# Fitting a minibinder to a glycosyl transferase

A lone tyrosine is the only aromatic residue in this site on an Ahrensia glycosyl transferase. It sits on a largely helical surface of leucines, valines and alanines, interspersed with glutamates.

The target, possibly one domain of the enzyme: MITVIVTVKQSDTQQLAQTLENLVSYAVEGFVQEVVVLHSGLDETTRYLAEEAGCNLVEDANDIQSVCANARGDWLLFMEAGATLASGWADIVNAHANADGGAASFRLSVSKARPLWQRFLAPQIFKQPLARGLLISKRQVRANSKKQKTPVELVRGLAVKRLRAKIIPA

The 69-residue starting binder: RRFPSGVKREEFEDFLEGADGDPRAFIASSDDFSEDTASLAFFAALVLFRDNIEAFLDVLRLFRRRRRR

Every structure and outcome here is computed, and none is measured. Each candidate makes replacements in the incumbent, the best binder so far, and these carry forward only if it takes the lead.

## The helical face and its flanking loop

Would Arg9 to Trp with Arg67 to Asn outcompete the incumbent? No, it is predicted to lose badly. Binder Arg9 rests on target Val28, while binder Arg67 forms a salt bridge with target Glu52. Neutral Asn cannot supply that charge, but the candidate has no reliable placement from which to assign blame.

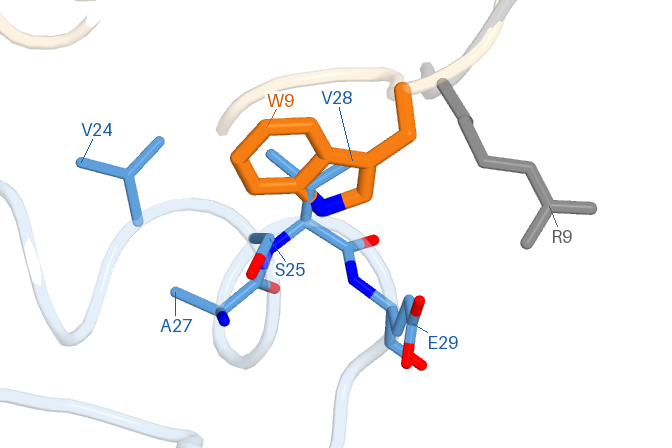
Arg9 to Trp, with the old side chain gray, the new one orange, and target residues including Val28 and Glu29 blue. Only one of the repeated predictions is pictured each time, with dashes for its possible hydrogen bonds; the description keeps to bonds found in a majority of the models.

Where do Val7 to Ala, Leu46 to Met and Arg67 to Leu together belong: stronger, weaker or unchanged? Much weaker, by prediction. Binder Val7 only grazes target Val28, but Leu46, on binder helix 3, nestles against target Ala17, Leu20 and Glu21. Flexible Met may fit poorly there, and the salt bridge is again forfeited.

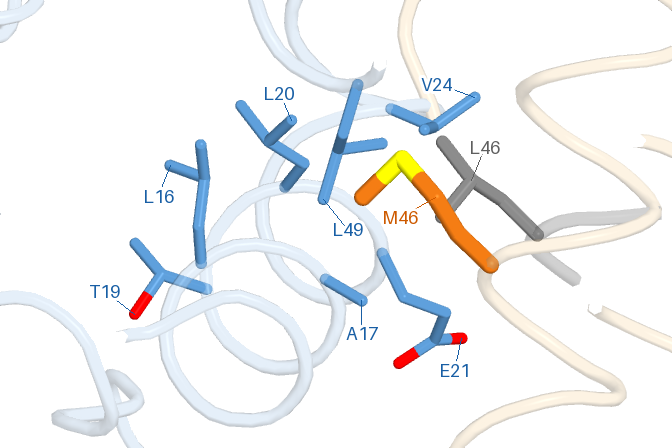
Leu46 to Met beside target Ala17, Leu20 and Glu21.

Is Leu46 to Ile with Phe56 to Trp worth pursuing? No, predicted binding is far worse. Phe56, on binder helix 4, covers target Ala17 and Leu49. Both replacements remain hydrophobic, yet no convincing complex emerges, suggesting that branching or ring size matters.

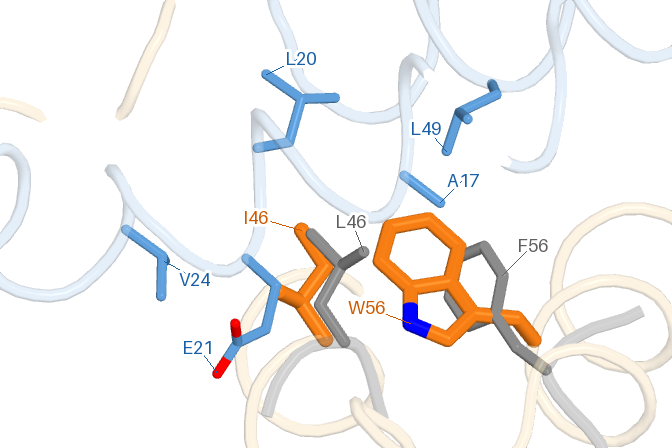
Leu46 to Ile and Phe56 to Trp near target Ala17, Leu20 and Leu49.

Does Phe3 to His with Phe43 to Asn make a weaker or stronger partner? Far weaker, the prediction says. From the binder's opening loop, Phe3 fills a pocket of target Leu20, Leu23, Val24, Ala27, Val35 and Ala53. Binder Phe43 meets the same Val24 and Ala53 from helix 3. More polar side chains probably suit this oily patch poorly.

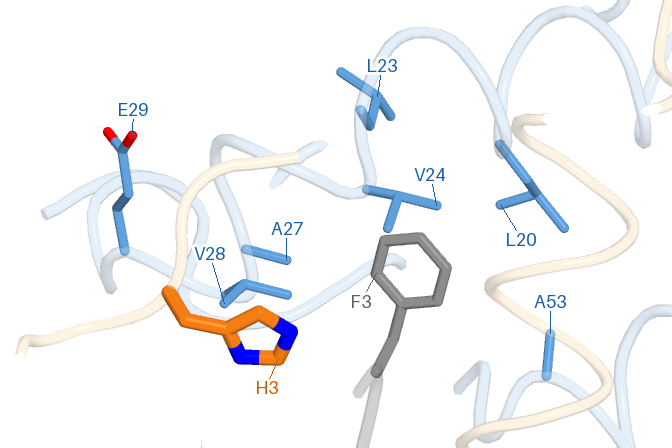
Phe3 to His among target Leu20, Leu23, Val24 and Ala53.

Could Phe56 to Trp with Arg64 to Glu beat the incumbent? No, it is expected to fall far behind. Arg64, on binder helix 4, leans on target Tyr48 and pairs with target Glu44. Glu could turn that attraction into repulsion, though the bulky Trp may also contribute.

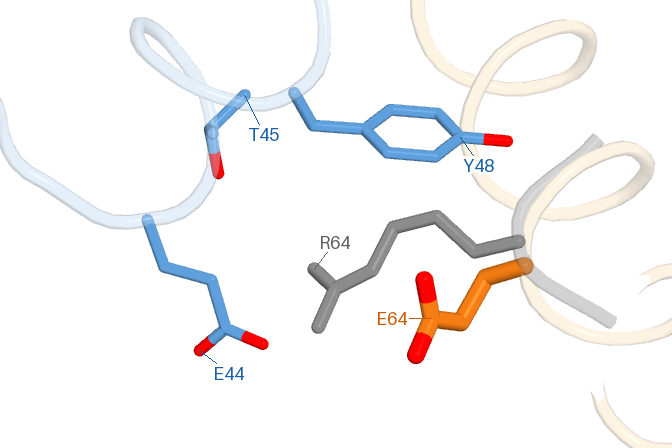
Arg64 to Glu beside target Glu44, Thr45 and Tyr48.

Is Phe3 to Leu with Pro4 to Ile a gain, a loss or a tie? A predicted loss. Binder Leu3 still reaches target Ala27, Val35 and Ala53, but loses the rest of the pocket and a backbone hydrogen bond to target Gly54. Binder Ile4 keeps proline's contact with target Val28 but not Ala27. An underfilled pocket is a plausible cause.

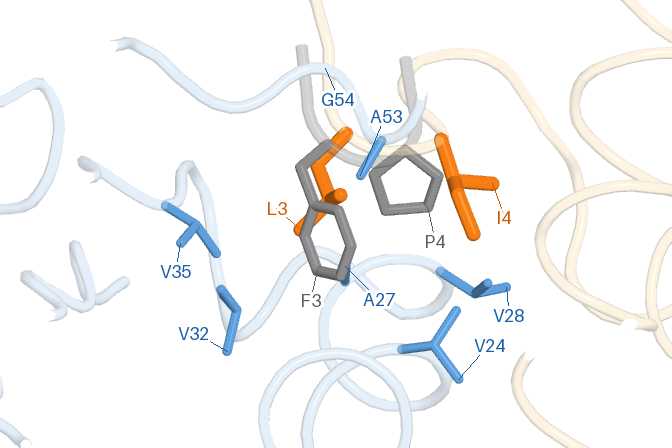
Phe3 to Leu and Pro4 to Ile near target Ala27, Val28 and Val35.

Does Arg1 to Thr with Phe3 to Ile merit following up? No, computed binding drops sharply, and the binder's position becomes uncertain. Binder Arg1 only brushes target Gly54, so suspicion falls on Ile, which lacks the reach of the ring it replaces.

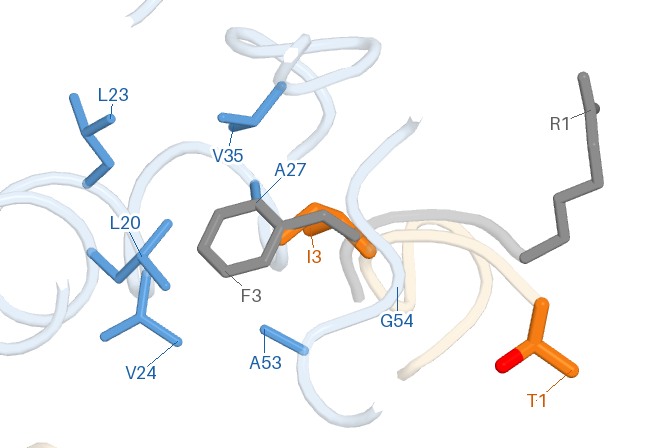
Phe3 to Ile and Arg1 to Thr near target Leu23, Val35 and Gly54.

## The middle of the hydrophobic patch

Do Phe43 to Leu, Leu46 to Met and Arg67 to Trp weaken or strengthen the partnership? They are predicted to weaken it greatly. The candidate reshapes side chains facing target Leu20, Val24 and Ala53 and removes the charge facing target Glu52. With no trustworthy structure, the cause stays open.

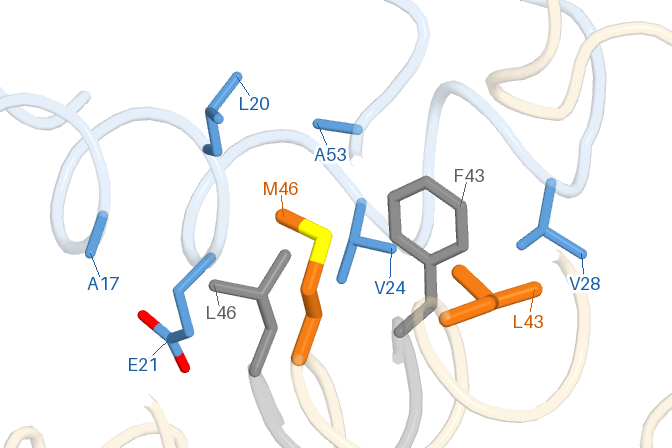
Leu46 to Met and Phe43 to Leu near target Leu20, Val24 and Ala53.

Would Leu46 to Val, Val47 to Ser and Arg67 to His displace the incumbent? No, a heavy defeat is predicted. Binder Val47 lies against target Val24, so polar Ser and a shortened neighbor may thin the hydrophobic contact. Mostly neutral His is also an unlikely salt-bridge partner.

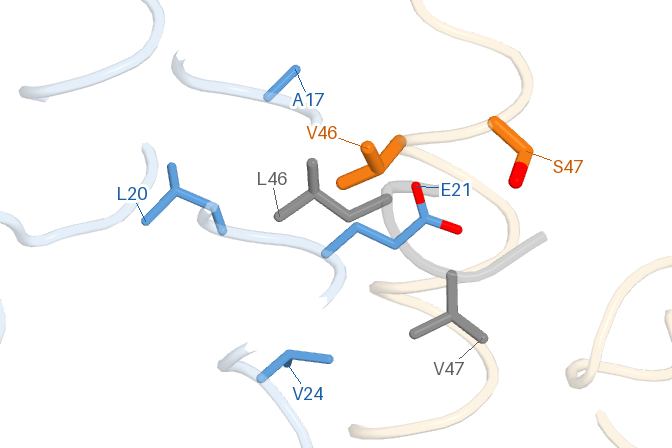
Leu46 to Val and Val47 to Ser beside target Ala17, Leu20 and Val24.

## The pocket and the surrounding helices

Which bin takes Arg1 to Ser, Arg2 to Phe and Phe63 to Glu: stronger, weaker or unchanged? Roughly unchanged, by prediction. Binder Arg2 lies against target Arg72, whereas Phe2 enters the pocket and partly displaces binder Phe3. On binder helix 4, Phe63 contacts target Tyr48 and Glu52, while Glu63 merely skims the tyrosine. One ring apparently stands in for another in the pocket.

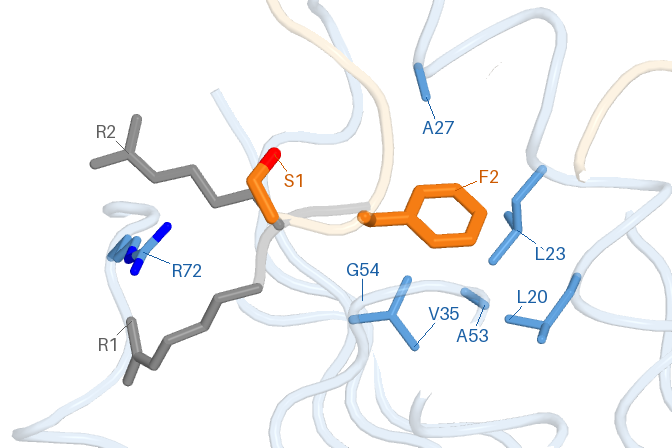
Arg2 to Phe and Arg1 to Ser near target Leu23, Val35 and Arg72.

Is Phe3 to Tyr with Ile53 to Met worth pursuing? Not for binding, which is predicted to stay about level. Binder Tyr3 preserves the pocket contacts and adds hydrogen bonds to the backbone of target Leu20 and Val24. Binder Met53, like Ile, meets target Gln14. The cost of burying a hydroxyl may cancel the new bonds.

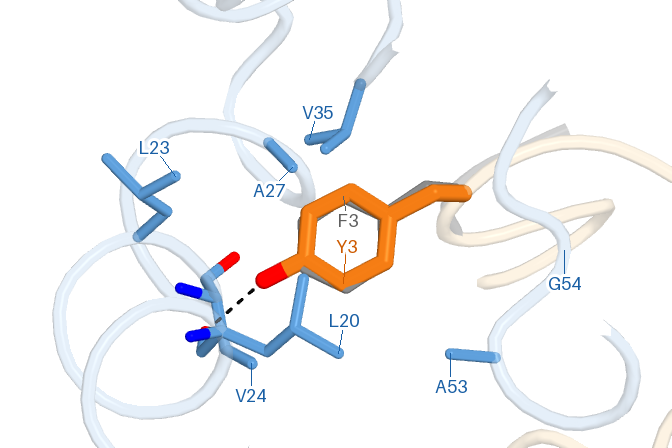
Phe3 to Tyr among target Leu20, Val24 and Val35.

Is Phe3 to His with Phe43 to Trp a weaker or stronger partner? Much weaker, as modelled, with no dependable docking. Both positions keep rings, so aromaticity alone seems insufficient. His may be too polar for the pocket, or Trp too large beside target Val24 and Ala53.

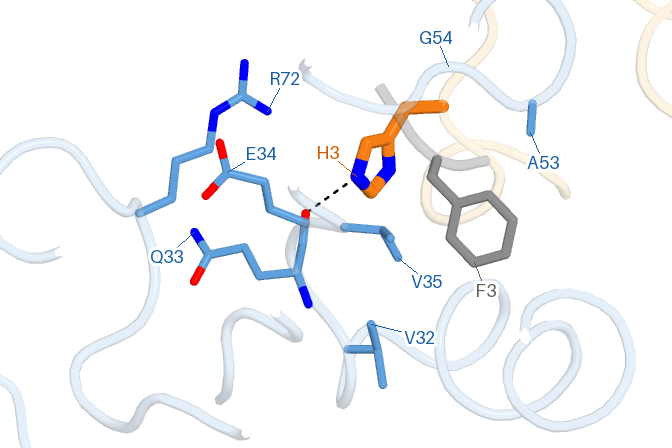
Phe3 to His near target Gln33, Val35 and Gly54.

Would Ser39 to Arg, Ile53 to Phe and Arg64 to Lys outcompete the incumbent? Yes, by a wide predicted margin, and all three carry forward. On binder helix 4, Phe53 reaches target Thr13 as well as Gln14, and Lys64 retains the links to target Glu44 and Tyr48. On helix 3, binder Arg39 grazes target Glu52 and Ala53, where Ser makes no lasting contact. Broader packing and better charge matching may both help, but no replacement is tested alone.

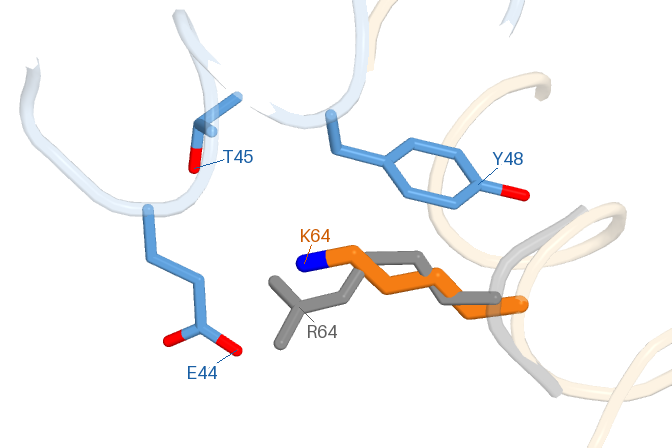
Arg64 to Lys beside target Glu44, Thr45 and Tyr48.

How would you sort Phe12 to Glu with Phe42 to Tyr: stronger, weaker or the same? Far weaker, in the prediction. Phe12, on binder helix 1, touches target Val24, and binder Phe42 covers target Leu49, Glu52 and Ala53. The new contacts are unresolved, but burying a charge or hydroxyl could be costly.

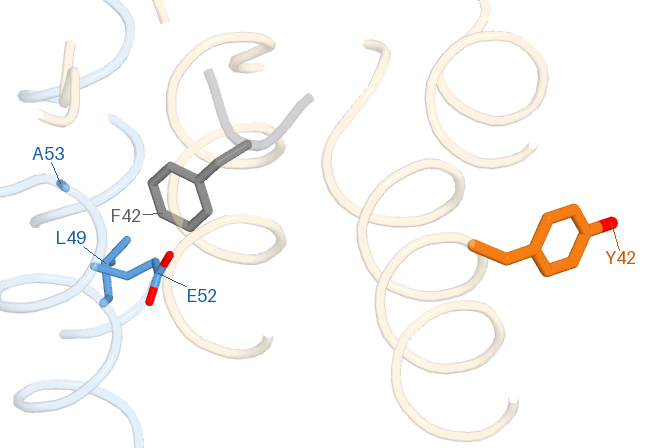
Phe42 to Tyr beside target Leu49, Glu52 and Ala53.

Is Arg1 to Trp with Leu46 to Ala worth keeping? No, it is expected to bind far worse. Ala probably leaves a gap over target Ala17 and Leu20, though terminal Trp might also interfere near target Gly54.

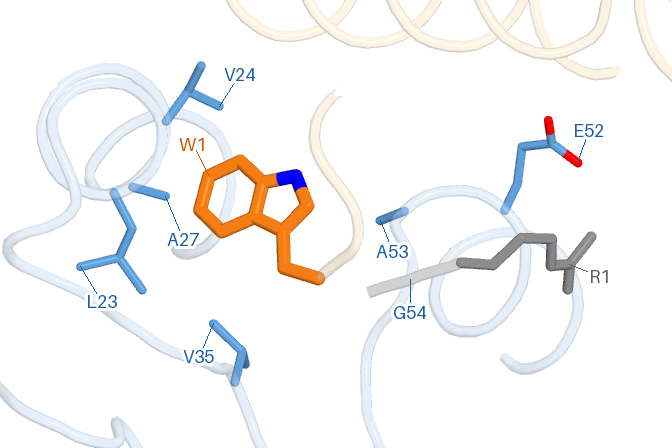
Arg1 to Trp near target Val35, Ala53 and Gly54.

## The opening loop and the target's strand

Does Pro4 to Gly with Ser5 to Arg give a weaker or stronger partner? Stronger, by prediction, and it becomes the incumbent. Binder Gly4 loosens proline's contact with target Ala27. Binder Arg5, unlike Ser, brushes target Gln33, whose backbone gains a hydrogen bond from binder Arg2. A more flexible loop may permit this, but binder Leu46 and Val47 lose packing, so the contacts explain the gain only partly.

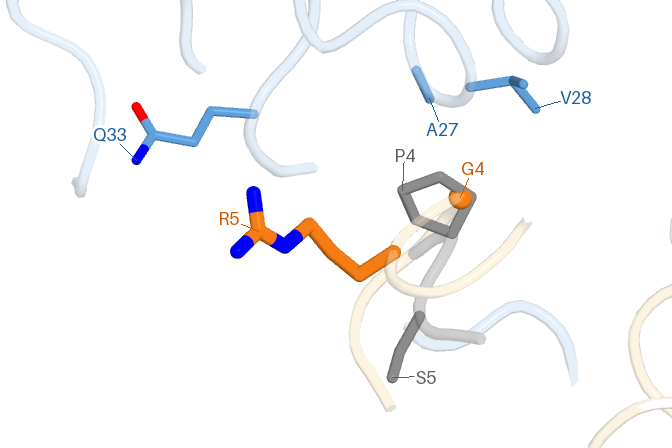
Pro4 to Gly and Ser5 to Arg near target Ala27, Val28 and Gln33.

Could Arg2 to Trp with Phe63 to Tyr overtake this incumbent? No, it is predicted to trail badly. Binder Trp2 gives up the bond to target Gln33, and binder Phe3 loses its backbone bond to target Gly54. Binder Tyr63 keeps target Glu52 but leaves Tyr48. Either region could be responsible.

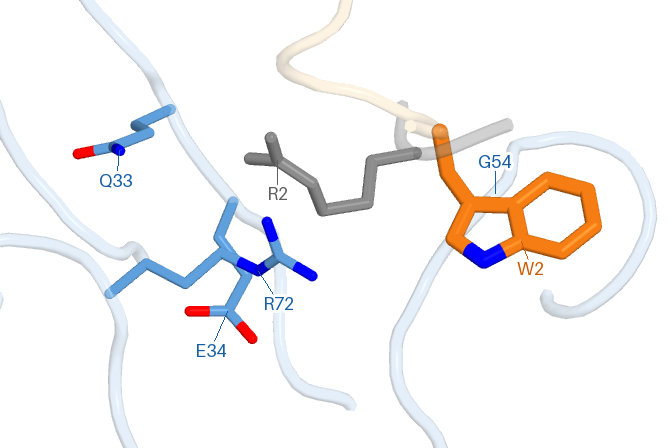
Arg2 to Trp near target Gln33, Gly54 and Arg72.

Does Arg2 to Val with Lys8 to Pro count as stronger, weaker or unchanged? Much weaker, as computed. Binder Val2 settles on target Ala27 instead of bonding to Gln33, and binder Pro8 loses lysine's faint touch on target Val28. The backbone of binder Phe3 trades target Gly54 for Val35 and Ala53, suggesting a less favorable loop alignment.

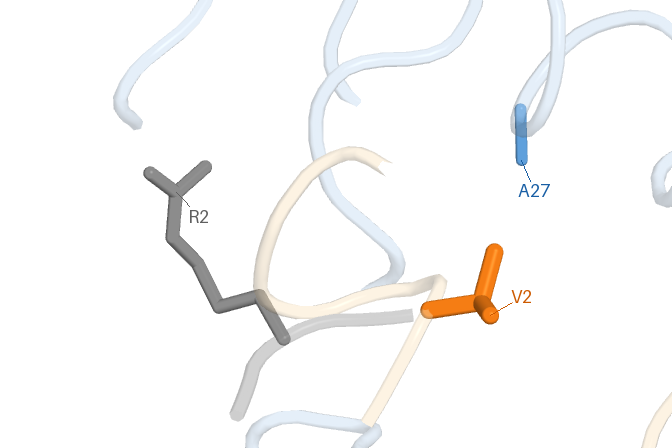
Arg2 to Val beside target Ala27.

## The whole interface

The best design carries Pro4 to Gly, Ser5 to Arg, Ser39 to Arg, Ile53 to Phe and Arg64 to Lys. It is predicted to bind far better than the start, through a confidently modelled interface.

Its sequence: RRFGRGVKREEFEDFLEGADGDPRAFIASSDDFSEDTARLAFFAALVLFRDNFEAFLDVLRLFKRRRRR

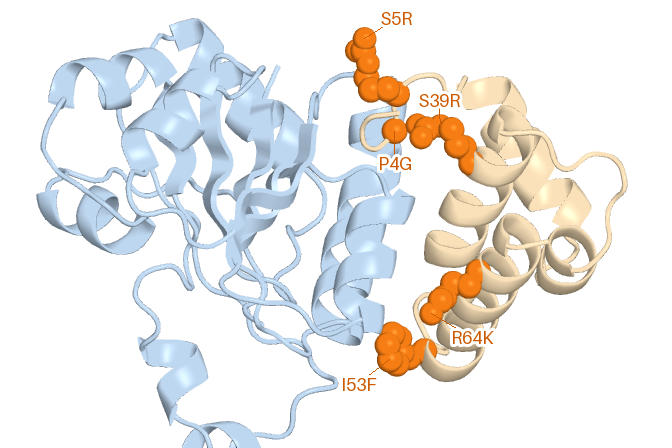
The final complex, with the target pale blue, the binder pale orange and the replaced side chains as orange spheres.

Because replacements always come in groups, lessons about single positions are inferences. The predictions favor Phe, or comparably Tyr, at binder position 3 to fill the pocket. They favor a hydrophobic face of binder Phe12, Phe42, Phe43, Leu46 and Phe56, extended by Phe53 toward target Thr13. Positive side chains at binder positions 9, 64 and 67 complement target Glu29, Glu44 and Glu52, and a loop containing Gly4 and Arg5 places binder Arg2 at the backbone of target Gln33.

The predictions disfavor candidates with His or an aliphatic residue at position 3, polar or reshaped side chains in the core of that face, no positive charge at 64 or 67, or a loop that loses its backbone bond to target Gly54.